# Designing a nanobody against a putative SirA-like protein

The target is a putative SirA-like domain-containing protein from Alphaproteobacteria.

Target sequence, possibly a single domain: MSDDAFLDITADHCPMTFVKVKLKLESLPPGSVLQVRLSDGEPLHNVPRSLLEQGFELVSPPAEDGTGAYLLSARRA

Starting nanobody, numbered sequentially along the chain: QVQLQESGGGLVQPGGSLRLSCAASGTIDELDLMGWYRQAPGKERELVASIFLDYMTNYAESVEGRFTISRDNVKNTLYLQMNSLKPEDTAMYYCRDPVYKSWGQGTQVTVSS

Modelled complex:
């Protein structure tokens, strides 16, 4: 199954969390949106902040997915 | 650790307004994402609104256009302005910091004629 526009990093830890998101975003065409599933706690602090610092766009604030994890969507410029 | 304290709840007639506050203290440097949740009797706790970095907001469909989330980073306080209140808005309202997994104690909002 292809999930080119989705990445689940709930099993990852810093610094691999942001690294995986950045690499996945950079592998997509410009203007693409990547949905990321991440753990609460440190990933929820670090990943959205790091994406903004690197010049990516957040489509919406991170939102709880009903399982205790969070979903965010980031766009490659 | 982050401590959260809600206030501003009360009894109000339908169509009325209330403004909830959530004061944060403790390790507050990492309060980038905060939210308001509510729990009505017999129901699960649900997201009402969230805010990221003072400007990116999200609202439950049931409250969009009526509620406004905001924050004051100088006072480290999260707000929820609730207008056009309806009986179905009756619930205990909580603020949350999902990074530190903190919940406040809650403030009761009761909307009844």
């Amino acid at each position: 199954m292809s999930d080119d526009a989705f990445l689940d990093i709930t099993a990852d830890h810093c610094p691999m969390t942001f690294v995986k998101v950045k690499l996945k975003l950079e592998s997509l065409p410009p203007g693409s949106v990547l949905q990321v599933r991440l753990s609460d706690g440190e990933p929820l602090h670090n990943v959205p902040r790091s994406l903004l610092e690197q010049g990516f766009e957040l489509v919406s604030p991170p939102a709880e997915d009903g399982t205790g994890a969070y979903l965010l969507s980031a766009r490659r410029a | 650790q982050v401590q959260l304290q809600e206030s501003g709840g009360g009894l109000v007639q339908p169509g009325g307004s209330l403004r909830l506050s959530c004061a944060a203290s403790g390790t507050i440097d990492e309060l980038d994402l905060m939210g308001w949740y509510r729990q009505a009797p017999g129901k699960e706790r649900e997201l009402v609104a969230s805010i990221f970095l003072d400007y990116m907001t999200n609202y439950a469909e049931s409250v969009e256009g009526r509620f406004t989330i905001s924050r004051d980073n100088v006072k480290n306080t999260l707000y929820l302005q609730m207008n056009s209140l309806k009986p179905e808005d009756t619930a205990m309202y909580y603020c949350r910091d999902p990074v530190y997994k903190s919940w406040g104690q809650g403030t009761q909002v009761t909307v009844s004629s």

All structures here are predicted, and every verdict on binding is computed from their interfaces rather than measured.

## S50W

Q: What happens when the binder's small S50, in CDR2, becomes a bulky tryptophan?

A: The edit is computed to be unfavorable. Neither this design nor the starting one docks in a reliable position, so contacts cannot explain the decline. The starting design remains the running best.

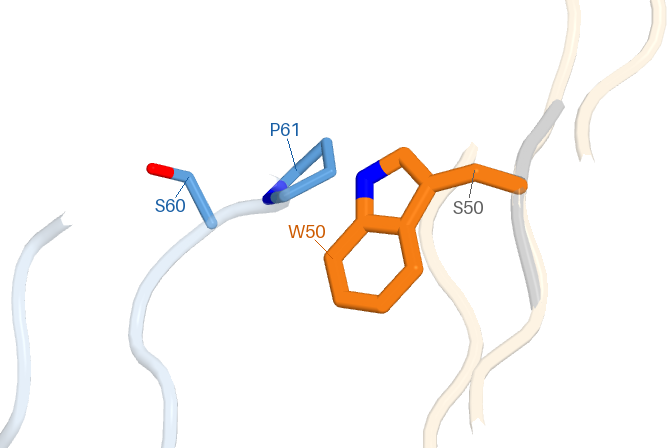
S50W near target S60 and P61, with the old binder overlaid on the new pose, the old side chain gray, the new one orange and target residues blue. The close-ups each come from a single predicted structure, whose polar contacts are dashed; the description keeps to bonds found in a majority of the models.

## P98A

Q: How does the design fare if P98 in CDR3 gives up its rigid ring for alanine?

A: The edit is computed to be neutral and is not kept. The binder's placement is uncertain with either residue, so this says little about what position 98 needs in a formed interface.

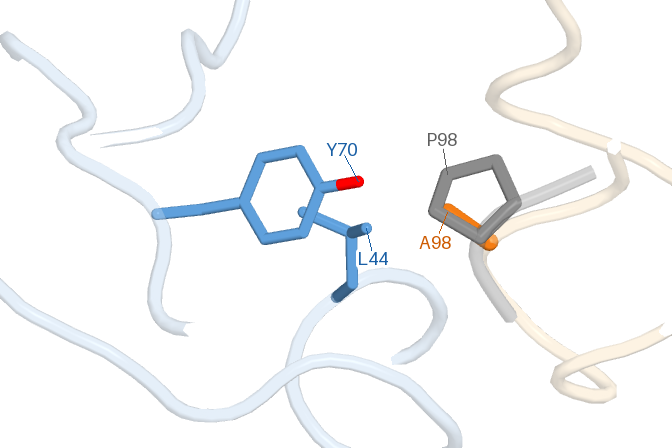
P98A with target L44 and Y70.

## E30L, N58I and P98Y

Q: What comes of adding nonpolar surface to each of the three CDRs with E30L, N58I and P98Y?

A: Together they are computed to be unfavorable and are dropped. There is still no dependable pose to interpret, and no single edit can be blamed.

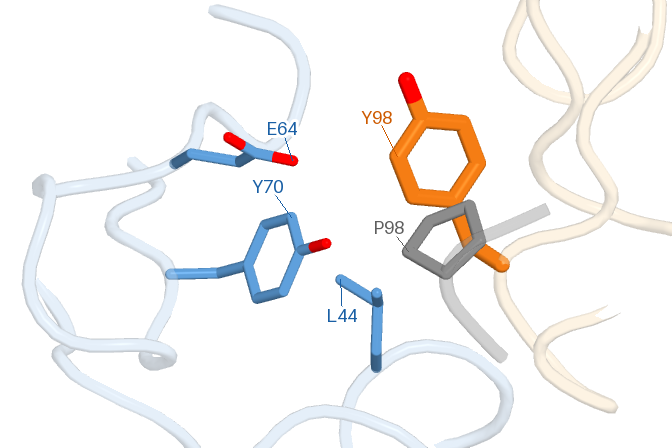
P98Y with target L44, E64 and Y70.

## L31F

Q: What if L31 in CDR1 trades its branched side chain for an aromatic ring?

A: This is computed to be strongly favorable, and the design becomes the running best. The previously unsettled binder now adopts a well-defined pose, with F31 resting against H45, R49 and L52 on a target helix. A broad, flat ring can cover histidine, the long arm of arginine and leucine at once, which may supply an anchor that L31 could not.

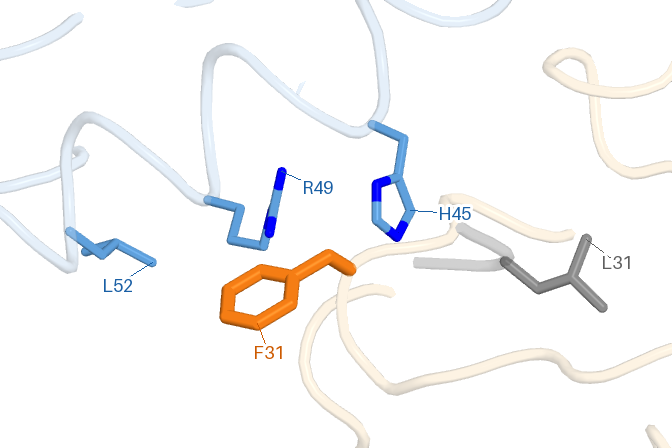
L31F with target H45, R49 and L52, the old binder overlaid on the new pose.

## K101R

Q: Does it matter whether lysine or arginine carries the positive charge at CDR3 position 101?

A: K101R is computed to make essentially no difference, so lysine stays. Either residue lies against D40 in a target loop and forms a salt bridge with it, which suggests that the shared charge is what counts here. A new contact between binder M56 and target L58 brings no evident benefit.

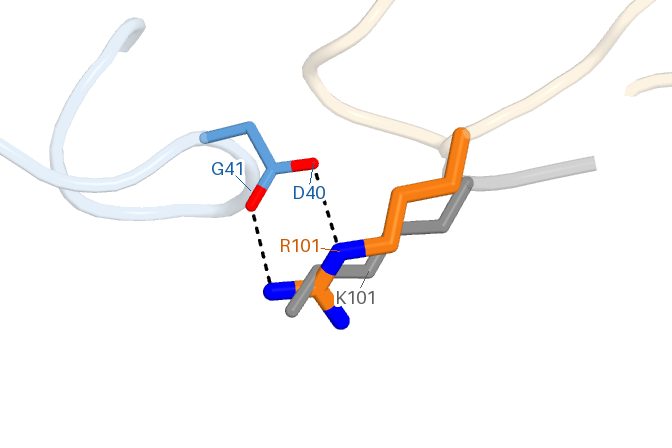
K101R with target D40 and G41.

## F31L and V99I

Q: What follows from restoring leucine at CDR1 position 31 while enlarging CDR3's V99 to isoleucine?

A: The pair is computed to be strongly unfavorable and is discarded. F31 had covered target H45, R49 and L52, and V99 had touched target G41, but now the binder has no reliable pose. Losing the ring is the likely cause, since every earlier design with L31 was similarly unsettled, although V99I may contribute.

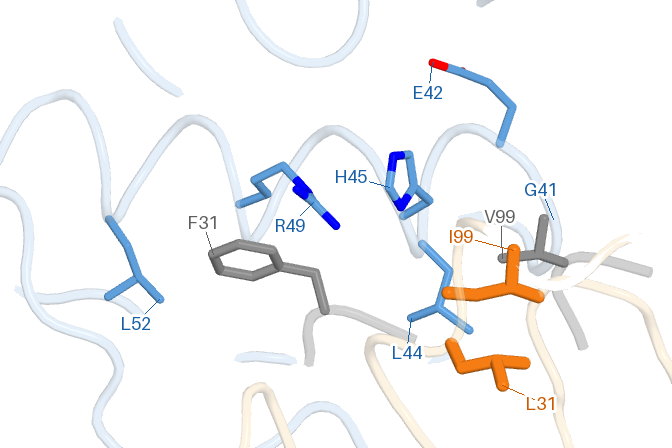
V99I and F31L with target G41, E42, L44, H45, R49 and L52.

## D32I

Q: How does the binder respond when acidic D32 in CDR1 becomes hydrophobic isoleucine?

A: The computed effect is strongly unfavorable, and the edit is set aside. D32 lay against target H45, while I32 reaches both H45 and R49. Its neighbors suffer, however: binder F31 loses both of those residues, and binder D29 loses its hydrogen bond to H45.

The design gains salt bridges from binder E30 to target R49 and binder R96 to target E64, plus a hydrogen bond from R96 to target Y70. These apparently cannot make up for displacing the aromatic anchor.

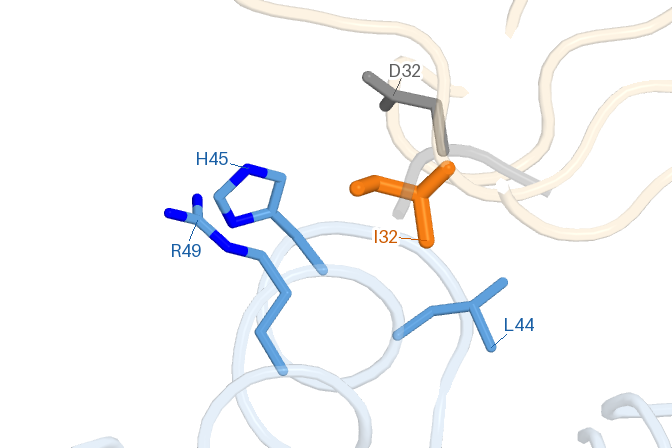
D32I with target L44, H45 and R49.

## D32N, N58I and K101R

Q: What results from combining D32N in CDR1, N58I in CDR2 and K101R in CDR3?

A: The combination is computed to be favorable, and all three edits enter the running best. Uncharged N32 only grazes target H45, where D32 pressed against it. I58 settles onto target P61, which N58 hardly reached, a natural pairing of nonpolar side chains. R101 keeps the salt bridge to target D40.

Elsewhere, binder F31 extends to target P48, binder R96 pairs with target E64, and binder V99 shifts from target G41 to L44. K101R was neutral alone, which points toward the other two edits without separating them.

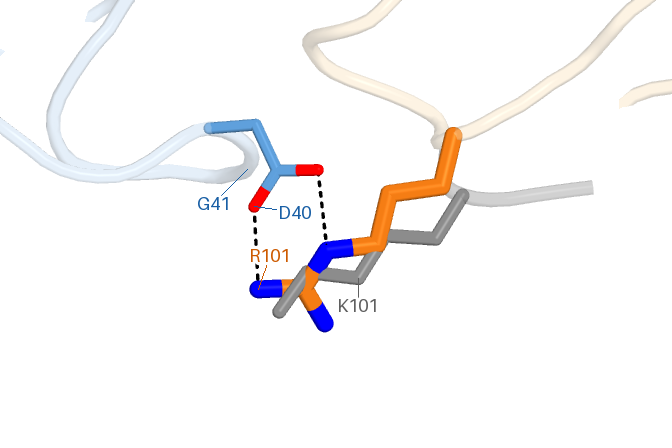
K101R with target D40 and G41.

## L33D

Q: What is the effect of replacing L33 in CDR1 with a negatively charged aspartate?

A: L33D is computed to be strongly unfavorable, so it goes no further. L33 sat against P62 in a target loop and Y70 on a target strand, and with aspartate the pose becomes uncertain. Burying a charge against these largely nonpolar rings probably costs too much, since it must shed water without finding a countercharge.

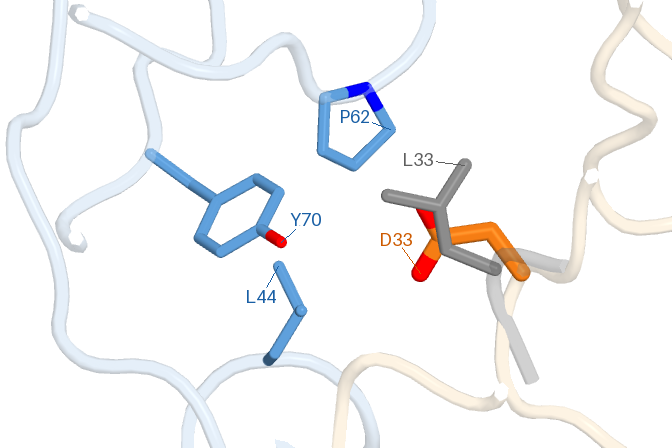
L33D with target L44, P62 and Y70, the variant overlaid on the earlier design's pose.

## L33P and Y100S

Q: Where does proline at CDR1 position 33, together with serine for CDR3's Y100, take the design?

A: These edits are computed to be favorable, and both join the running best. P33 keeps leucine's contact with target P62 but exchanges Y70 for L44. Its compact ring is nonpolar and may also stiffen the loop. Neither tyrosine nor serine at position 100 touches the target consistently.

Binder I58 now reaches target A63 as well, while binder V99 leaves target L44. Binder R96 moves its salt bridge from target E64 to D40, and binder R101 adds a hydrogen bond to the backbone of D40. This design alone cannot divide the credit between the edits.

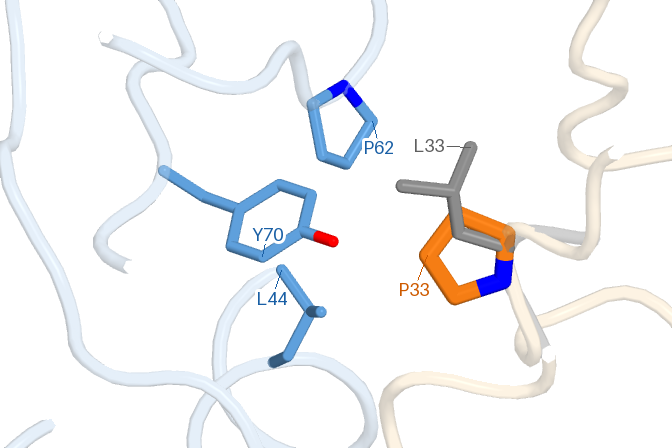
L33P with target L44, P62 and Y70.

## P98F and V99N

Q: What happens when CDR3 receives an aromatic residue and a polar one through P98F and V99N?

A: The design is computed to be strongly unfavorable and is not retained. P98 nestled against target L44 and Y70 and made a backbone-to-backbone hydrogen bond with target G41. F98 keeps only Y70, to which its backbone now hydrogen-bonds. N99 takes over G41 and L44, abandoning valine's contact with target H45.

The loop seems to have slipped: binder R96 returns from target D40 to E64, and binder R101 loses its bond to the D40 backbone. Either edit could drive this.

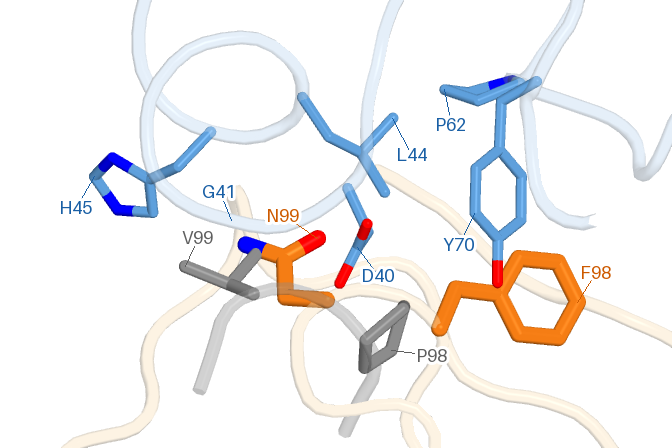
P98F and V99N with target D40, G41, L44, H45, P62 and Y70.

## P98H, V99L and R101N

Q: How does CDR3 fare with P98H, V99L and the removal of a charge by R101N?

A: Taken together, the edits are computed to be strongly unfavorable, leaving the running best unchanged. H98 hydrogen-bonds to target D40 and still touches L44, but lacks proline's links to G41 and Y70. L99 meets target H45 as valine did. N101, short and uncharged, loses arginine's whole hold on D40.

In CDR1, binder D29 lets go of target H45 and binder F31 of target L52. The damage appears to be spread across both loops, with no edit isolated as its cause.

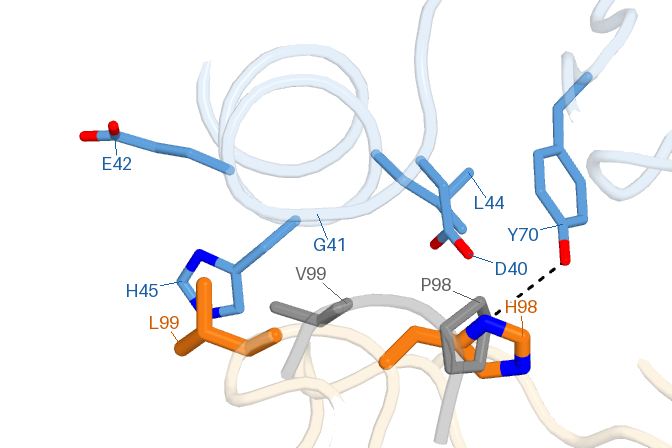
P98H and V99L with target D40, G41, E42, L44, H45 and Y70.

## D29A, N32R and P33R

Q: What if CDR1 turns more positive through D29A, N32R and P33R?

A: A strongly unfavorable result is computed, and none of the edits is kept. The binder no longer docks reliably. Alanine cannot make D29's side-chain hydrogen bond to target H45, R32 adds bulk where asparagine scarcely touched H45, and R33 puts a charge where proline met target L44 and P62. Any of these could be disruptive.

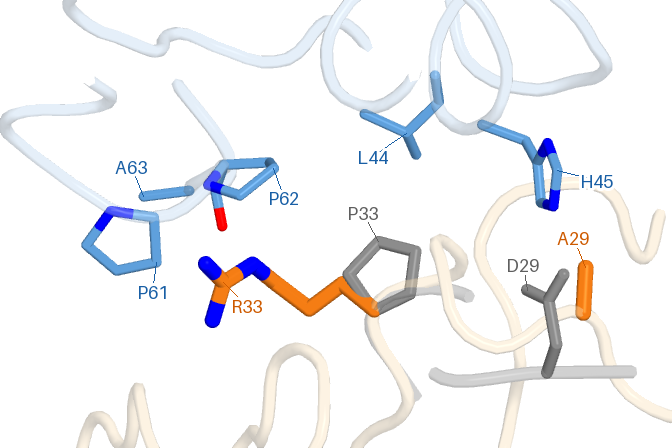
P33R and D29A with target L44, H45, P61, P62 and A63, the variant overlaid on the earlier design's pose.

## F31S and P33L

Q: What comes of shrinking F31 to serine while returning position 33 to leucine, both in CDR1?

A: This pair is computed to be strongly unfavorable and is rejected. S31 makes no lasting contact where phenylalanine covered target H45, R49 and L52. L33 touches target Y70 in place of L44 and P62.

The loop rearranges, with binder E30 replacing D29 at target H45 and binder N32 bonding to the backbone of target L44. These substitutes seem a poor exchange for the ring's broad packing.

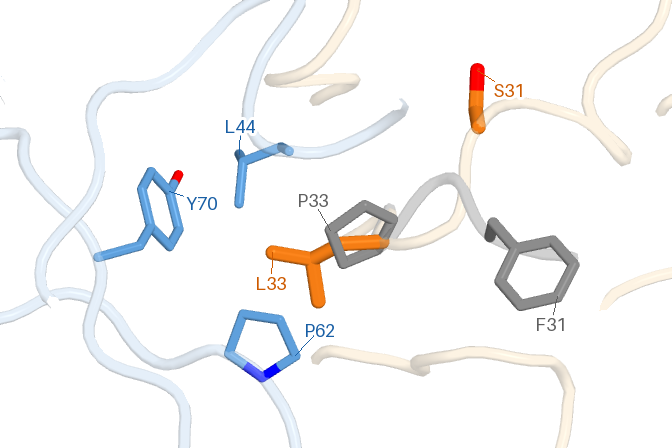
F31S and P33L with target L44, P62 and Y70, the old binder overlaid on the new pose.

## P33L

Q: And what does P33L do on its own?

A: It is computed to be unfavorable, so proline stays. L33 holds target P62 but trades L44 for Y70. Binder I58 loses target A63, and binder R96 loses its salt bridge to target D40.

Because S100 is still present, this isolates a benefit from proline, perhaps through seating the other loops more snugly. The drop is smaller than in the previous design, which also implicates F31S there.

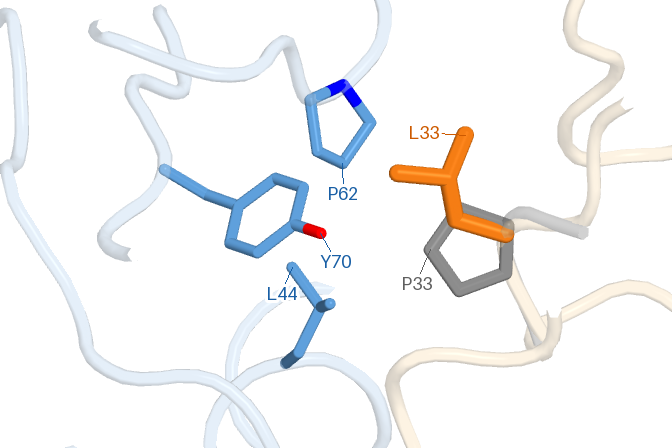
P33L with target L44, P62 and Y70.

## F52Y and P98M

Q: What follows when F52 in CDR2 gains a hydroxyl as tyrosine and P98 in CDR3 becomes flexible methionine?

A: The two are computed to be strongly unfavorable and are not carried forward. Binder F52 occupied a nonpolar patch formed by target P48, L58, P61 and P62, and tyrosine loses P48. M98 stays on target Y70 but leaves L44, while the backbone bond to target G41 passes to binder V99.

Binder R96 again switches from target D40 to E64, and binder Y37 stops packing against E64. The resemblance to the P98F design suggests that proline holds CDR3 in place, though the added hydroxyl may also hurt.

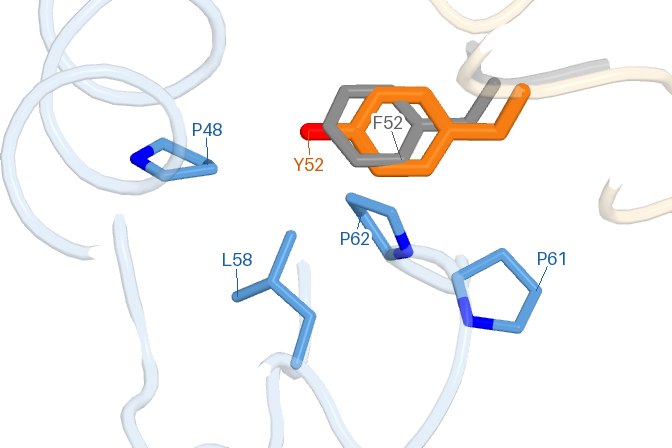
F52Y with target P48, L58, P61 and P62.

## N32M

Q: How does the design fare with a longer, nonpolar methionine replacing N32 in CDR1?

A: N32M is computed to be strongly unfavorable, and asparagine remains. M32 presses on target H45, which N32 only brushed, while binder D29 stops packing there and binder V99 gains target L44. As with isoleucine, a hydrophobic residue here may crowd its neighbors around H45, but these modest shifts do not fully explain so large a drop.

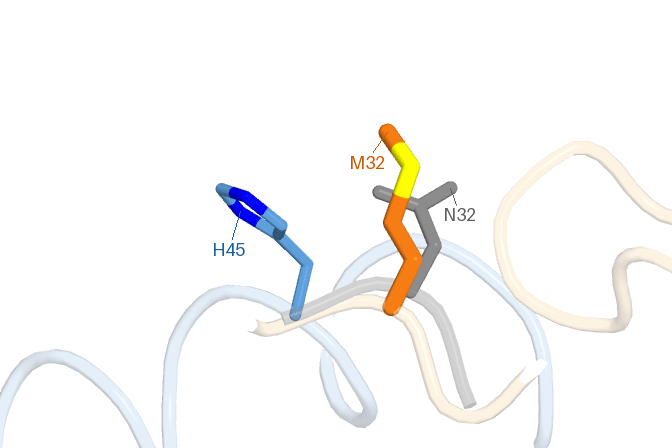
N32M with target H45.

## D29R, R96N and V99L

Q: What results from reversing a CDR1 charge with D29R, alongside R96N and V99L in CDR3?

A: The set is computed to be strongly unfavorable, and the running best stands. No dependable pose remains. The edits remove the aspartate that hydrogen-bonded to target H45 and the arginine at 96 that paired with target D40, and enlarge the valine beside H45. Losing polar links in both loops is a plausible cause, but the individual effects are unknown.

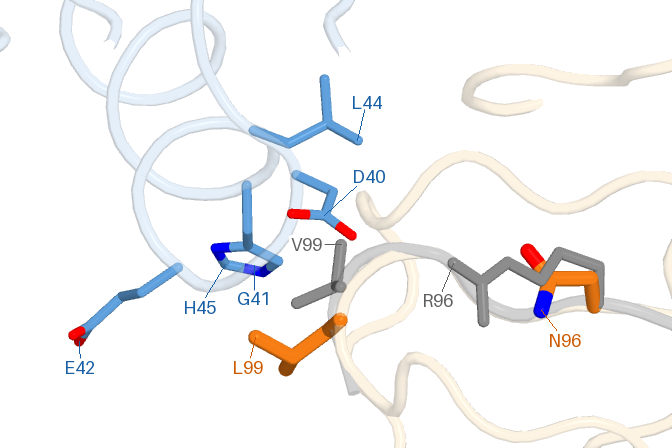
V99L and R96N with target D40, G41, E42, L44 and H45, the variant overlaid on the earlier design's pose.

## What the predictions favor

The best design overall carries L31F, D32N, L33P, N58I, Y100S and K101R. It is computed to be far more favorable than the start and has a confidently modelled interface.

Final sequence: QVQLQESGGGLVQPGGSLRLSCAASGTIDEFNPMGWYRQAPGKERELVASIFLDYMTIYAESVEGRFTISRDNVKNTLYLQMNSLKPEDTAMYYCRDPVSRSWGQGTQVTVSS

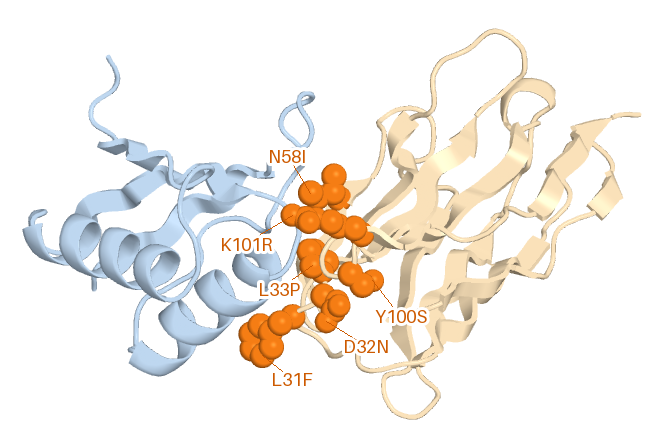
The final complex, with the target pale blue, the binder pale orange and side chains that differ from the start as orange spheres.

On the target's helix, the predictions favor an aromatic ring at binder position 31 covering H45, R49 and L52. Binder D29 hydrogen-bonds to H45, and a small polar residue at 32 appears to leave room for both. Proline is preferred at binder position 33, against target L44 and P62.

The target's patch of P48, L58, P61 and P62 accommodates binder F52, with nonpolar M56 and I58 alongside on P61. Binder L53 meets target L52, and framework Y37 hydrogen-bonds to target E64. In CDR3, P98 rests on target L44 and Y70 and bonds to the G41 backbone, V99 touches H45, and positive side chains at 96 and 101 pair with D40. Support for these residues comes mostly from modelled contacts and combined edits, so it is less direct than for F31 and P33.

The predictions argue against shrinking F31, placing a bulky hydrophobic residue at 32 or putting a charge at 33. Once the pose is established, they also disfavor designs that replace P98 with larger residues or remove the partners of target H45 and D40. Above all, they favor preserving the existing anchors over adding contacts that displace them.